Scientist: The target is a DUF2262 domain-containing protein from Planctomycetia: MKHDTLGEIQRLEGGIFDGVATVRLGRRDIKIQMSCDDQPFETTLELAADVARRLPELDEDAKRVAVADLREVYNNGWNRYDEVQEDGSLEAVSNPPLSEAEFEARLSLDAVNVTGDSMLEFFYDDRGMFWGHAVVVRSSSGVDLREAHAELFG

The starting design is a 69-residue minibinder: SSPVTARINQQEEGVPVIFEVEDRPEYIEKVTEILEELAEEFERMEFESPEEIAQQLAKFYVEIRERLQ

Modelled complex:
Amino acid sequence: MKHDTLGEIQRLEGGIFDGVATVRLGRRDIKIQMSCDDQPFETTLELAADVARRLPELDEDAKRVAVADLREVYNNGWNRYDEVQEDGSLEAVSNPPLSEAEFEARLSLDAVNVTGDSMLEFFYDDRGMFWGHAVVVRSSSGVDLREAHAELFG
Amino acid sequence: SSPVTARINQQEEGVPVIFEVEDRPEYIEKVTEILEELAEEFERMEFESPEEIAQQLAKFYVEIRERLQ
């Protein structure tokens, strides 16, 4: 299946997603993964196309949401831990707190999930800040990210 | 240097732990076997604090190191 904005769309059956497209973000290819839920595929496809048209701006906005919601979670918890010594004693380690720009710079968009007529999920690689959890920015208002929230998943 | 290291975060819920193992099949297989045994032992234990959990995880790390030598 081909789409003017999304390019080649791979329709899927029997899995989590009903369709997958690949779109460009800078020099990288990003998967747009579509789940119709209980909507017509064309409705979900239109939302996915909106994401693709605005992907650079949405990426910037989603990263700012992640900074707002998760930077202090990192700076007040996940940047501190104990290293276990050979004798079993614990040595405290504290990595420096990150500025907004430093935190944002560690995020790289992996994929966008598009569900139904209004749900978006932006999945970010975080360079290990959260010990293997995924950083997810979720919107229930489509491409309007003003009420979007970030959380850890995994 | 050690073929295995461990980091423990007592401040986060669930007391996350990471064991990093040198990327060699013999170490990975051995540590996996040991961790399966220790996980069964761990399930039978009761803890009153994150500190007790961290101390037990540190003991497991020492045991893993000893068994790899």

How does it sit?

Colleague: Its first strand pairs with a target strand, Ala6 and Ile8 making backbone hydrogen bonds to the target's Val84 and Asp82. Further along, binder Asn9 bonds to the backbone of target Gly77 and Arg80, and Gln10 to target Asp82. Binder Glu12, Pro16 and Ile18 cover the target's Trp78 and Trp131 between them, while the second helix meets target Val84, Glu86 and Gly88. All structures and binding outcomes here are predictions from modeling, not measurements.

Scientist: What does the first trial, Gln10→Arg in the binder's first strand, do?

Colleague: It is computed to be neutral. A hydrogen bond to target Asp82 becomes a salt bridge, perhaps a small gain once the cost of stripping water from the charges is paid. The starting design remains the parent.

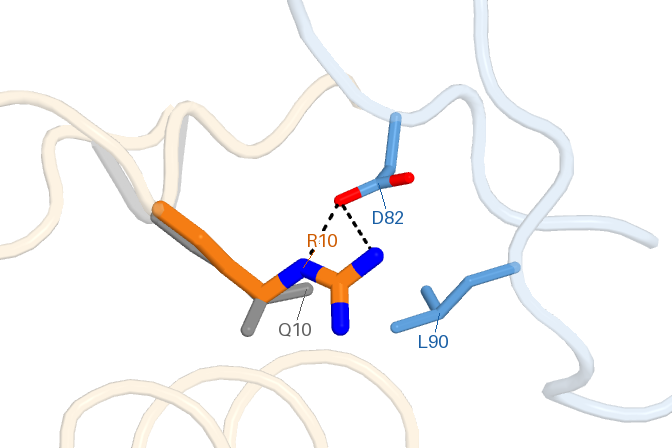
Gln10→Arg near target Asp82 and Leu90, with the old side chain gray, the new one orange and target residues blue. Here and below, any dashes link polar atoms that lie close in one sampled model; some don't hold up in repeat predictions, and the text doesn't count them.

Scientist: And Gln11→Tyr in that strand, with Arg65→Asp in the second helix?

Colleague: The calculation has no real preference, so neither is kept. Tyr11 rests against target Arg80, which glutamine only grazed, and binder Glu12 gains contacts with target Gly77 and Trp78. Asp65, however, gives up the salt bridge to target Glu86. Gains and losses may cancel.

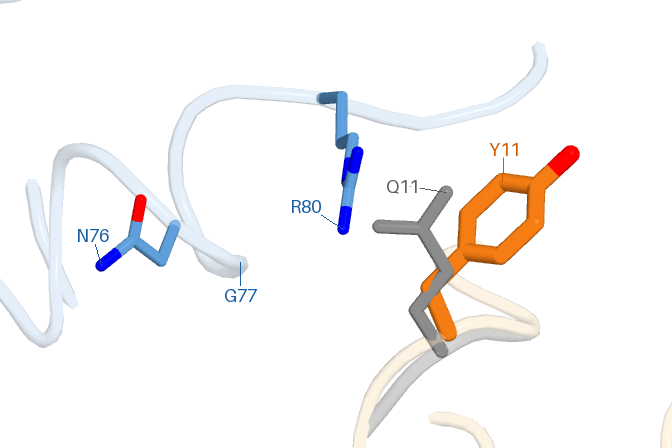
Gln11→Tyr with target Asn76, Gly77 and Arg80.

Scientist: What about Glu51→Asp, also in the second helix?

Colleague: That comes out neutral too, and the parent stays. The charge is the same, and neither side chain has a lasting contact with the target.

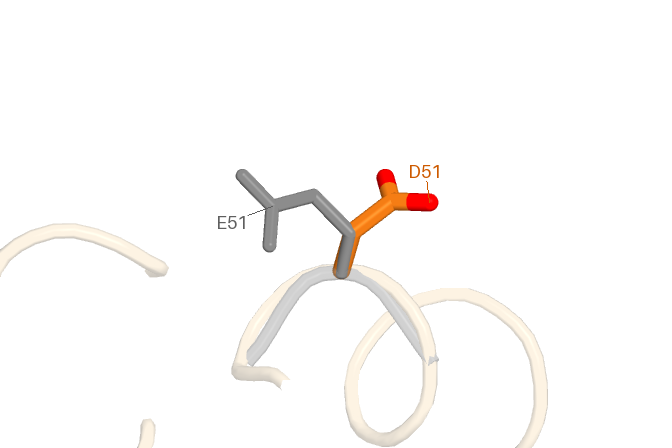
Glu51→Asp, with no target residue close enough to draw.

Scientist: Suppose Asn9→Gly comes with Ile18→Val in the second strand?

Colleague: The pair is disfavored by the calculation and dropped. Glycine cannot make Asn9's side-chain bonds to the target backbone, and binder Glu12 and Pro16 stop packing against target Trp78. Val18 still reaches target Trp131. That points toward position 9, though the edits aren't separated.

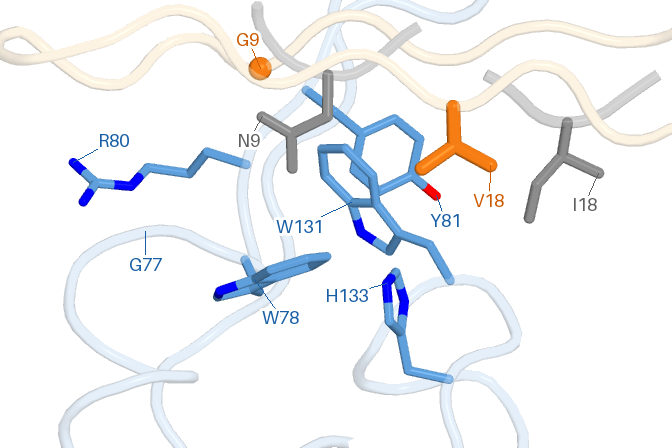
Asn9→Gly and Ile18→Val with target Gly77, Trp78, Arg80, Tyr81, Trp131 and His133.

Scientist: How does Ile8→Pro in the first strand fare?

Colleague: It is computed to be strongly unfavorable, and no reliable bound arrangement emerges. Ile8 bonds backbone to backbone with target Asp82 and leans on target Val84. Proline lacks the amide hydrogen and fits strands poorly, so it probably breaks the pairing. Isoleucine stays.

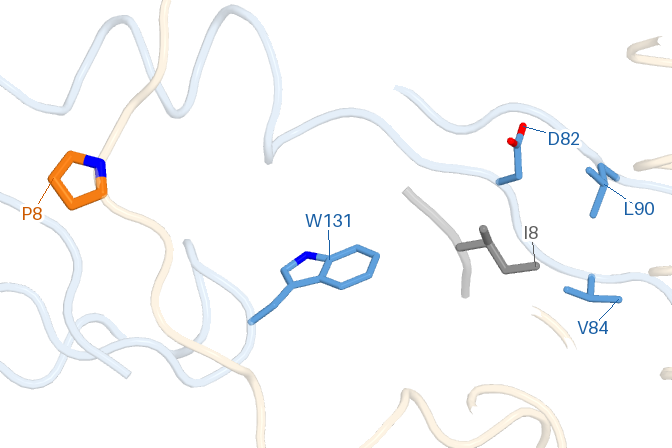
Ile8→Pro laid onto the parent's pose, with target Asp82, Val84, Leu90 and Trp131.

Scientist: And Arg7→Glu next door, together with Tyr61→Phe in the second helix?

Colleague: The calculation strongly disfavors them, again without a trustworthy pose, so both are discarded. In the parent, Arg7 lies against target Tyr81 and Tyr61 against target Val84. Glutamate might be repelled by this acidic target strand, but the loss of tyrosine's hydroxyl could also matter.

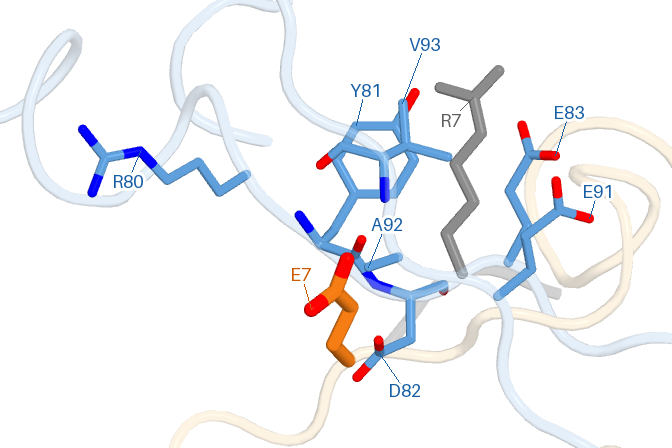
Arg7→Glu laid onto the parent's pose, with target Arg80, Tyr81, Asp82, Glu83, Glu91, Ala92 and Val93.

Scientist: What happens with Glu13→Asp in the loop and Pro16→Asn in the second strand?

Colleague: Together they are strongly favored by the calculation, giving a new parent. Position 13 has no persistent target contact either way, and Asn16 touches target Trp78 and Trp131 as proline did. Binder Gln11 replaces Glu12 in packing against Trp78. The loop may settle better, but this trial cannot assign credit to either edit.

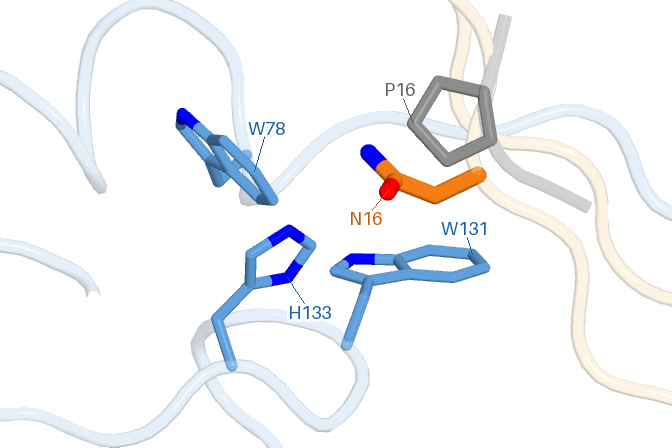
Pro16→Asn with target Trp78, Trp131 and His133.

Scientist: How does Gln10→Arg do on this parent?

Colleague: Once more it is computed to be neutral. The same salt bridge replaces the hydrogen bond to target Asp82, so either kind of partner seems to serve. Glutamine is retained.

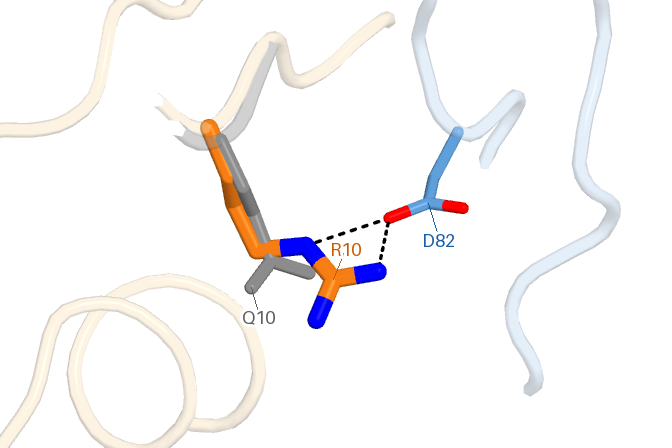
Gln10→Arg with target Asp82.

Scientist: What of Ala58→His in the second helix?

Colleague: That edit is computed to be unfavorable and is left behind. Alanine sits against target Gly88, whereas histidine bonds to its backbone and packs against target Val84. Other hydrogen bonds appear, but binder Ile8 loses its packing on Val84, and Arg65 its salt bridge to target Glu86. The larger ring seems to displace useful neighbors.

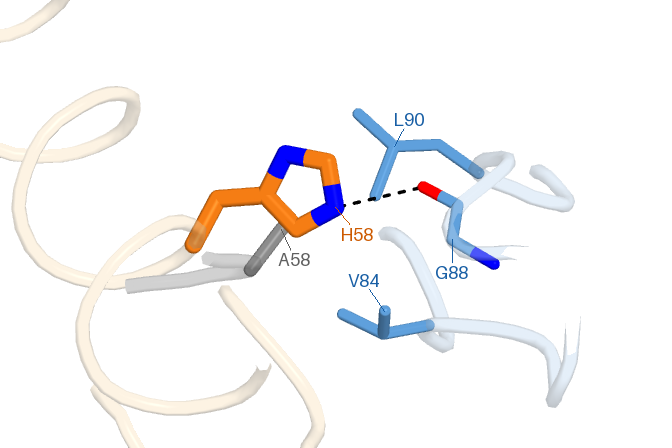
Ala58→His with target Val84, Gly88 and Leu90.

Scientist: And Ala6→His, in the first strand?

Colleague: The calculation disfavors it, so alanine stays. The backbone bond and packing with target Val84 persist, and binder Arg7 even gains a salt bridge to target Glu83. The contacts don't explain the result, though a polar ring may be a poor match for valine.

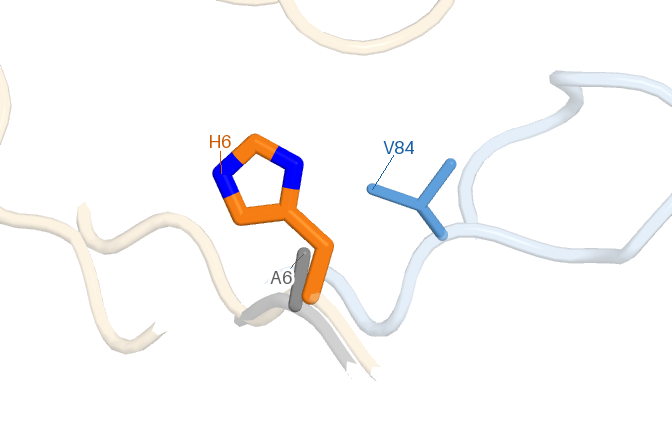
Ala6→His with target Val84.

Scientist: What does Asn16→Gly do?

Colleague: It is disfavored by the calculation and not adopted. Asparagine lies against target Trp78 and Trp131, while glycine only brushes Trp131. Binder Gln11 picks up a bond to the backbone of target Gly77, apparently too little to make up for the lost packing.

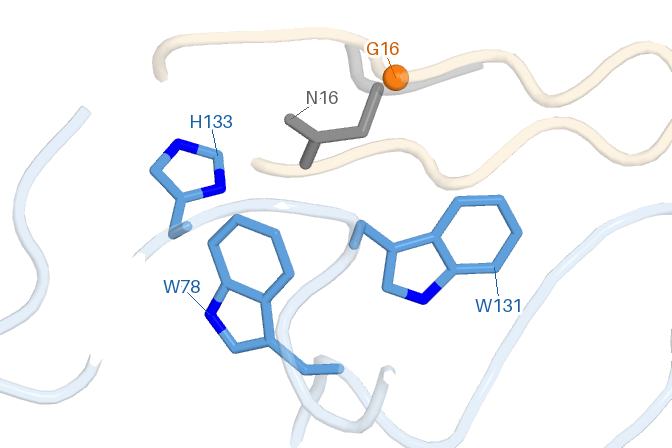
Asn16→Gly with target Trp78, Trp131 and His133.

Scientist: How about Thr5→Ser, early in the first strand?

Colleague: The computed outcome is essentially unchanged, and the parent stands. Neither residue holds on to the target, so the missing methyl group appears to matter little.

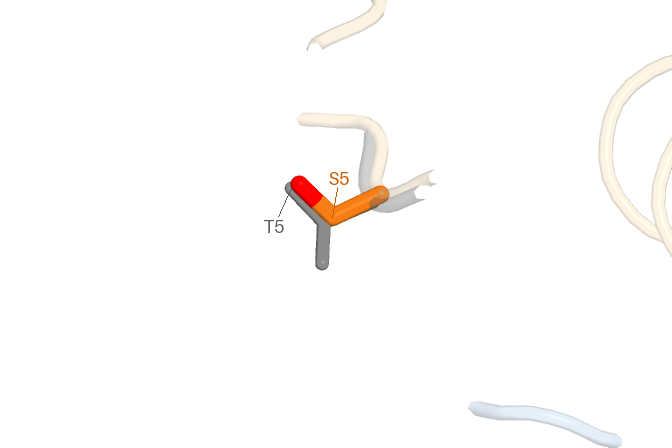
Thr5→Ser, with no target residue near enough to show.

Scientist: And Gln11→Phe?

Colleague: This is computed to be unfavorable, so Gln11 remains. Phenylalanine keeps the packing against target Trp78 and adds target Gly77, which leaves the decline unexplained. Tyrosine here was part of a neutral pair on the earlier parent, so neither trial shows a benefit from an aromatic ring.

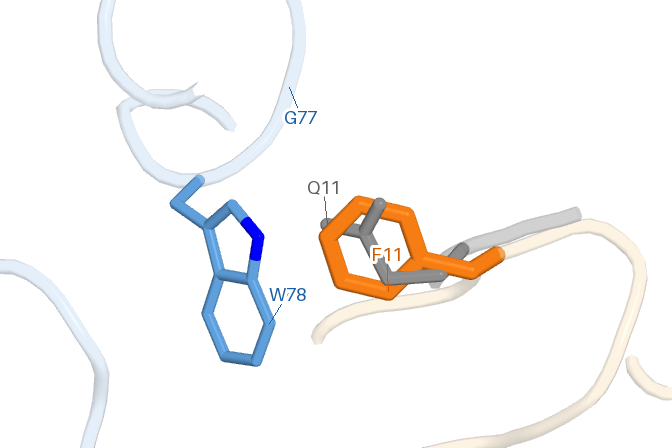
Gln11→Phe with target Gly77 and Trp78.

Scientist: What about Asn9→His with Val17→Ile in the second strand?

Colleague: The calculation disfavors the combination, and neither edit carries forward. His9 lies against target Trp78 and Trp131 but lacks asparagine's bonds to the backbone of target Gly77 and Arg80. Binder Asn16 also loses Trp78, while position 17 only skims Trp131 either way. Both trials replacing Asn9 lose those bonds, suggesting they matter, although each includes another edit.

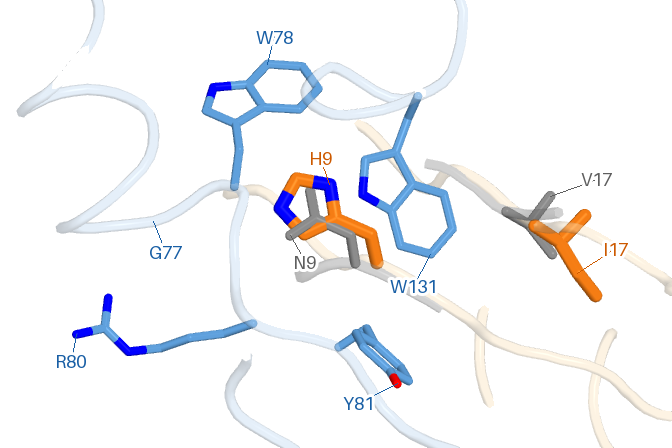
Asn9→His and Val17→Ile with target Gly77, Trp78, Arg80, Tyr81 and Trp131.

Scientist: How does Ala6→Leu turn out?

Colleague: It is computed to be favorable, and this design becomes the parent. Leucine keeps the backbone bond and packing with target Val84, and binder Arg7 gains the salt bridge to target Glu83. Histidine brought that bridge too, so it can't be the whole reason. More likely, leucine offers valine more nonpolar surface than alanine, without histidine's polarity.

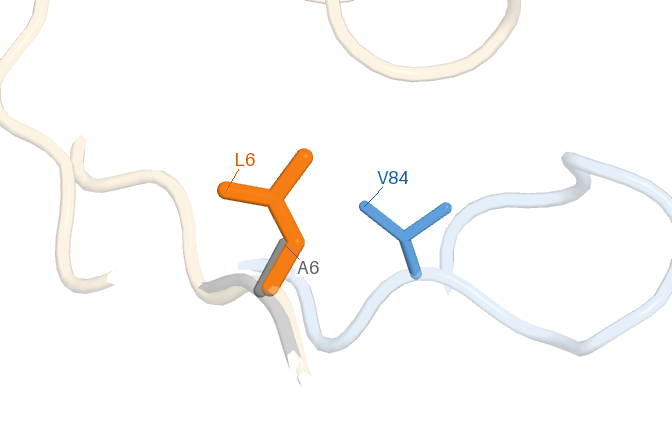
Ala6→Leu with target Val84.

Scientist: And Asn16→Pro, restoring the original residue?

Colleague: The calculation strongly disfavors it, and Asn16 stays. Proline still touches target Trp78 and Trp131, but binder Glu12 returns to Trp78 and Gln11 leaves it. Since Asp13 is still present, position 16 probably drove the earlier paired gain. Asparagine may suit it by combining a side chain, which glycine lacks, with a backbone less restricted than proline's.

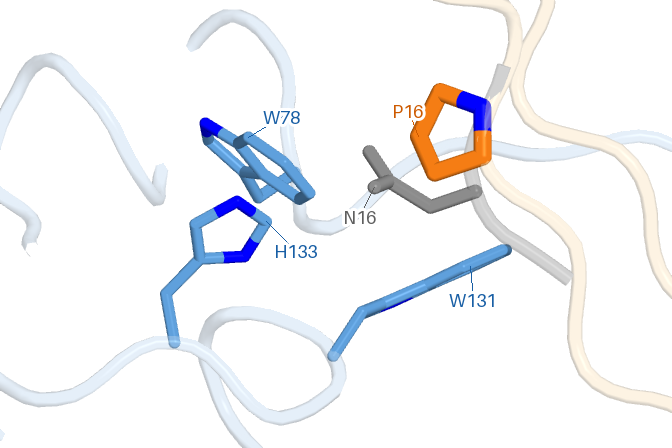
Asn16→Pro with target Trp78, Trp131 and His133.

Scientist: Which design is best overall?

Colleague: The one carrying Ala6→Leu, Glu13→Asp and Pro16→Asn, which is strongly favored over the start and has a confidently predicted interface: SSPVTLRINQQEDGVNVIFEVEDRPEYIEKVTEILEELAEEFERMEFESPEEIAQQLAKFYVEIRERLQ

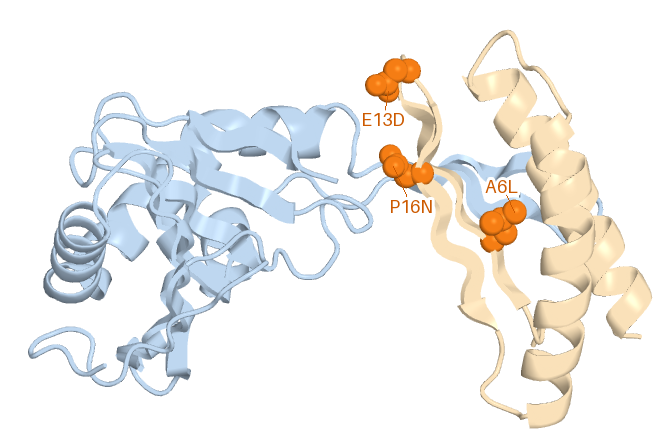
The whole final complex, with the target pale blue, the binder pale orange and side chains that differ from the start as orange spheres.

Scientist: So what does this target want from a binder?

Colleague: The predictions favor a strand paired with target Asp82 and Val84 through binder positions 8 and 6, both with aliphatic side chains. They favor Asn9 for reaching the target backbone, glutamine or arginine at 10 for target Asp82, and Gln11 and Asn16 against the tryptophan patch, which Ile18 also covers. Arg7 and Arg65 complement target Glu83 and Glu86, though neither is tested alone. On the helix, small Ala58 fits beside target Val84 and Gly88, with Tyr61 and Val62 adding packing.

The calculation argues against proline at 8 or 16, glycine at 16, histidine at 6 or 58, phenylalanine at 11 and, less certainly, replacing Asn9 or making position 7 acidic. Extra contacts alone do not reliably improve predicted binding.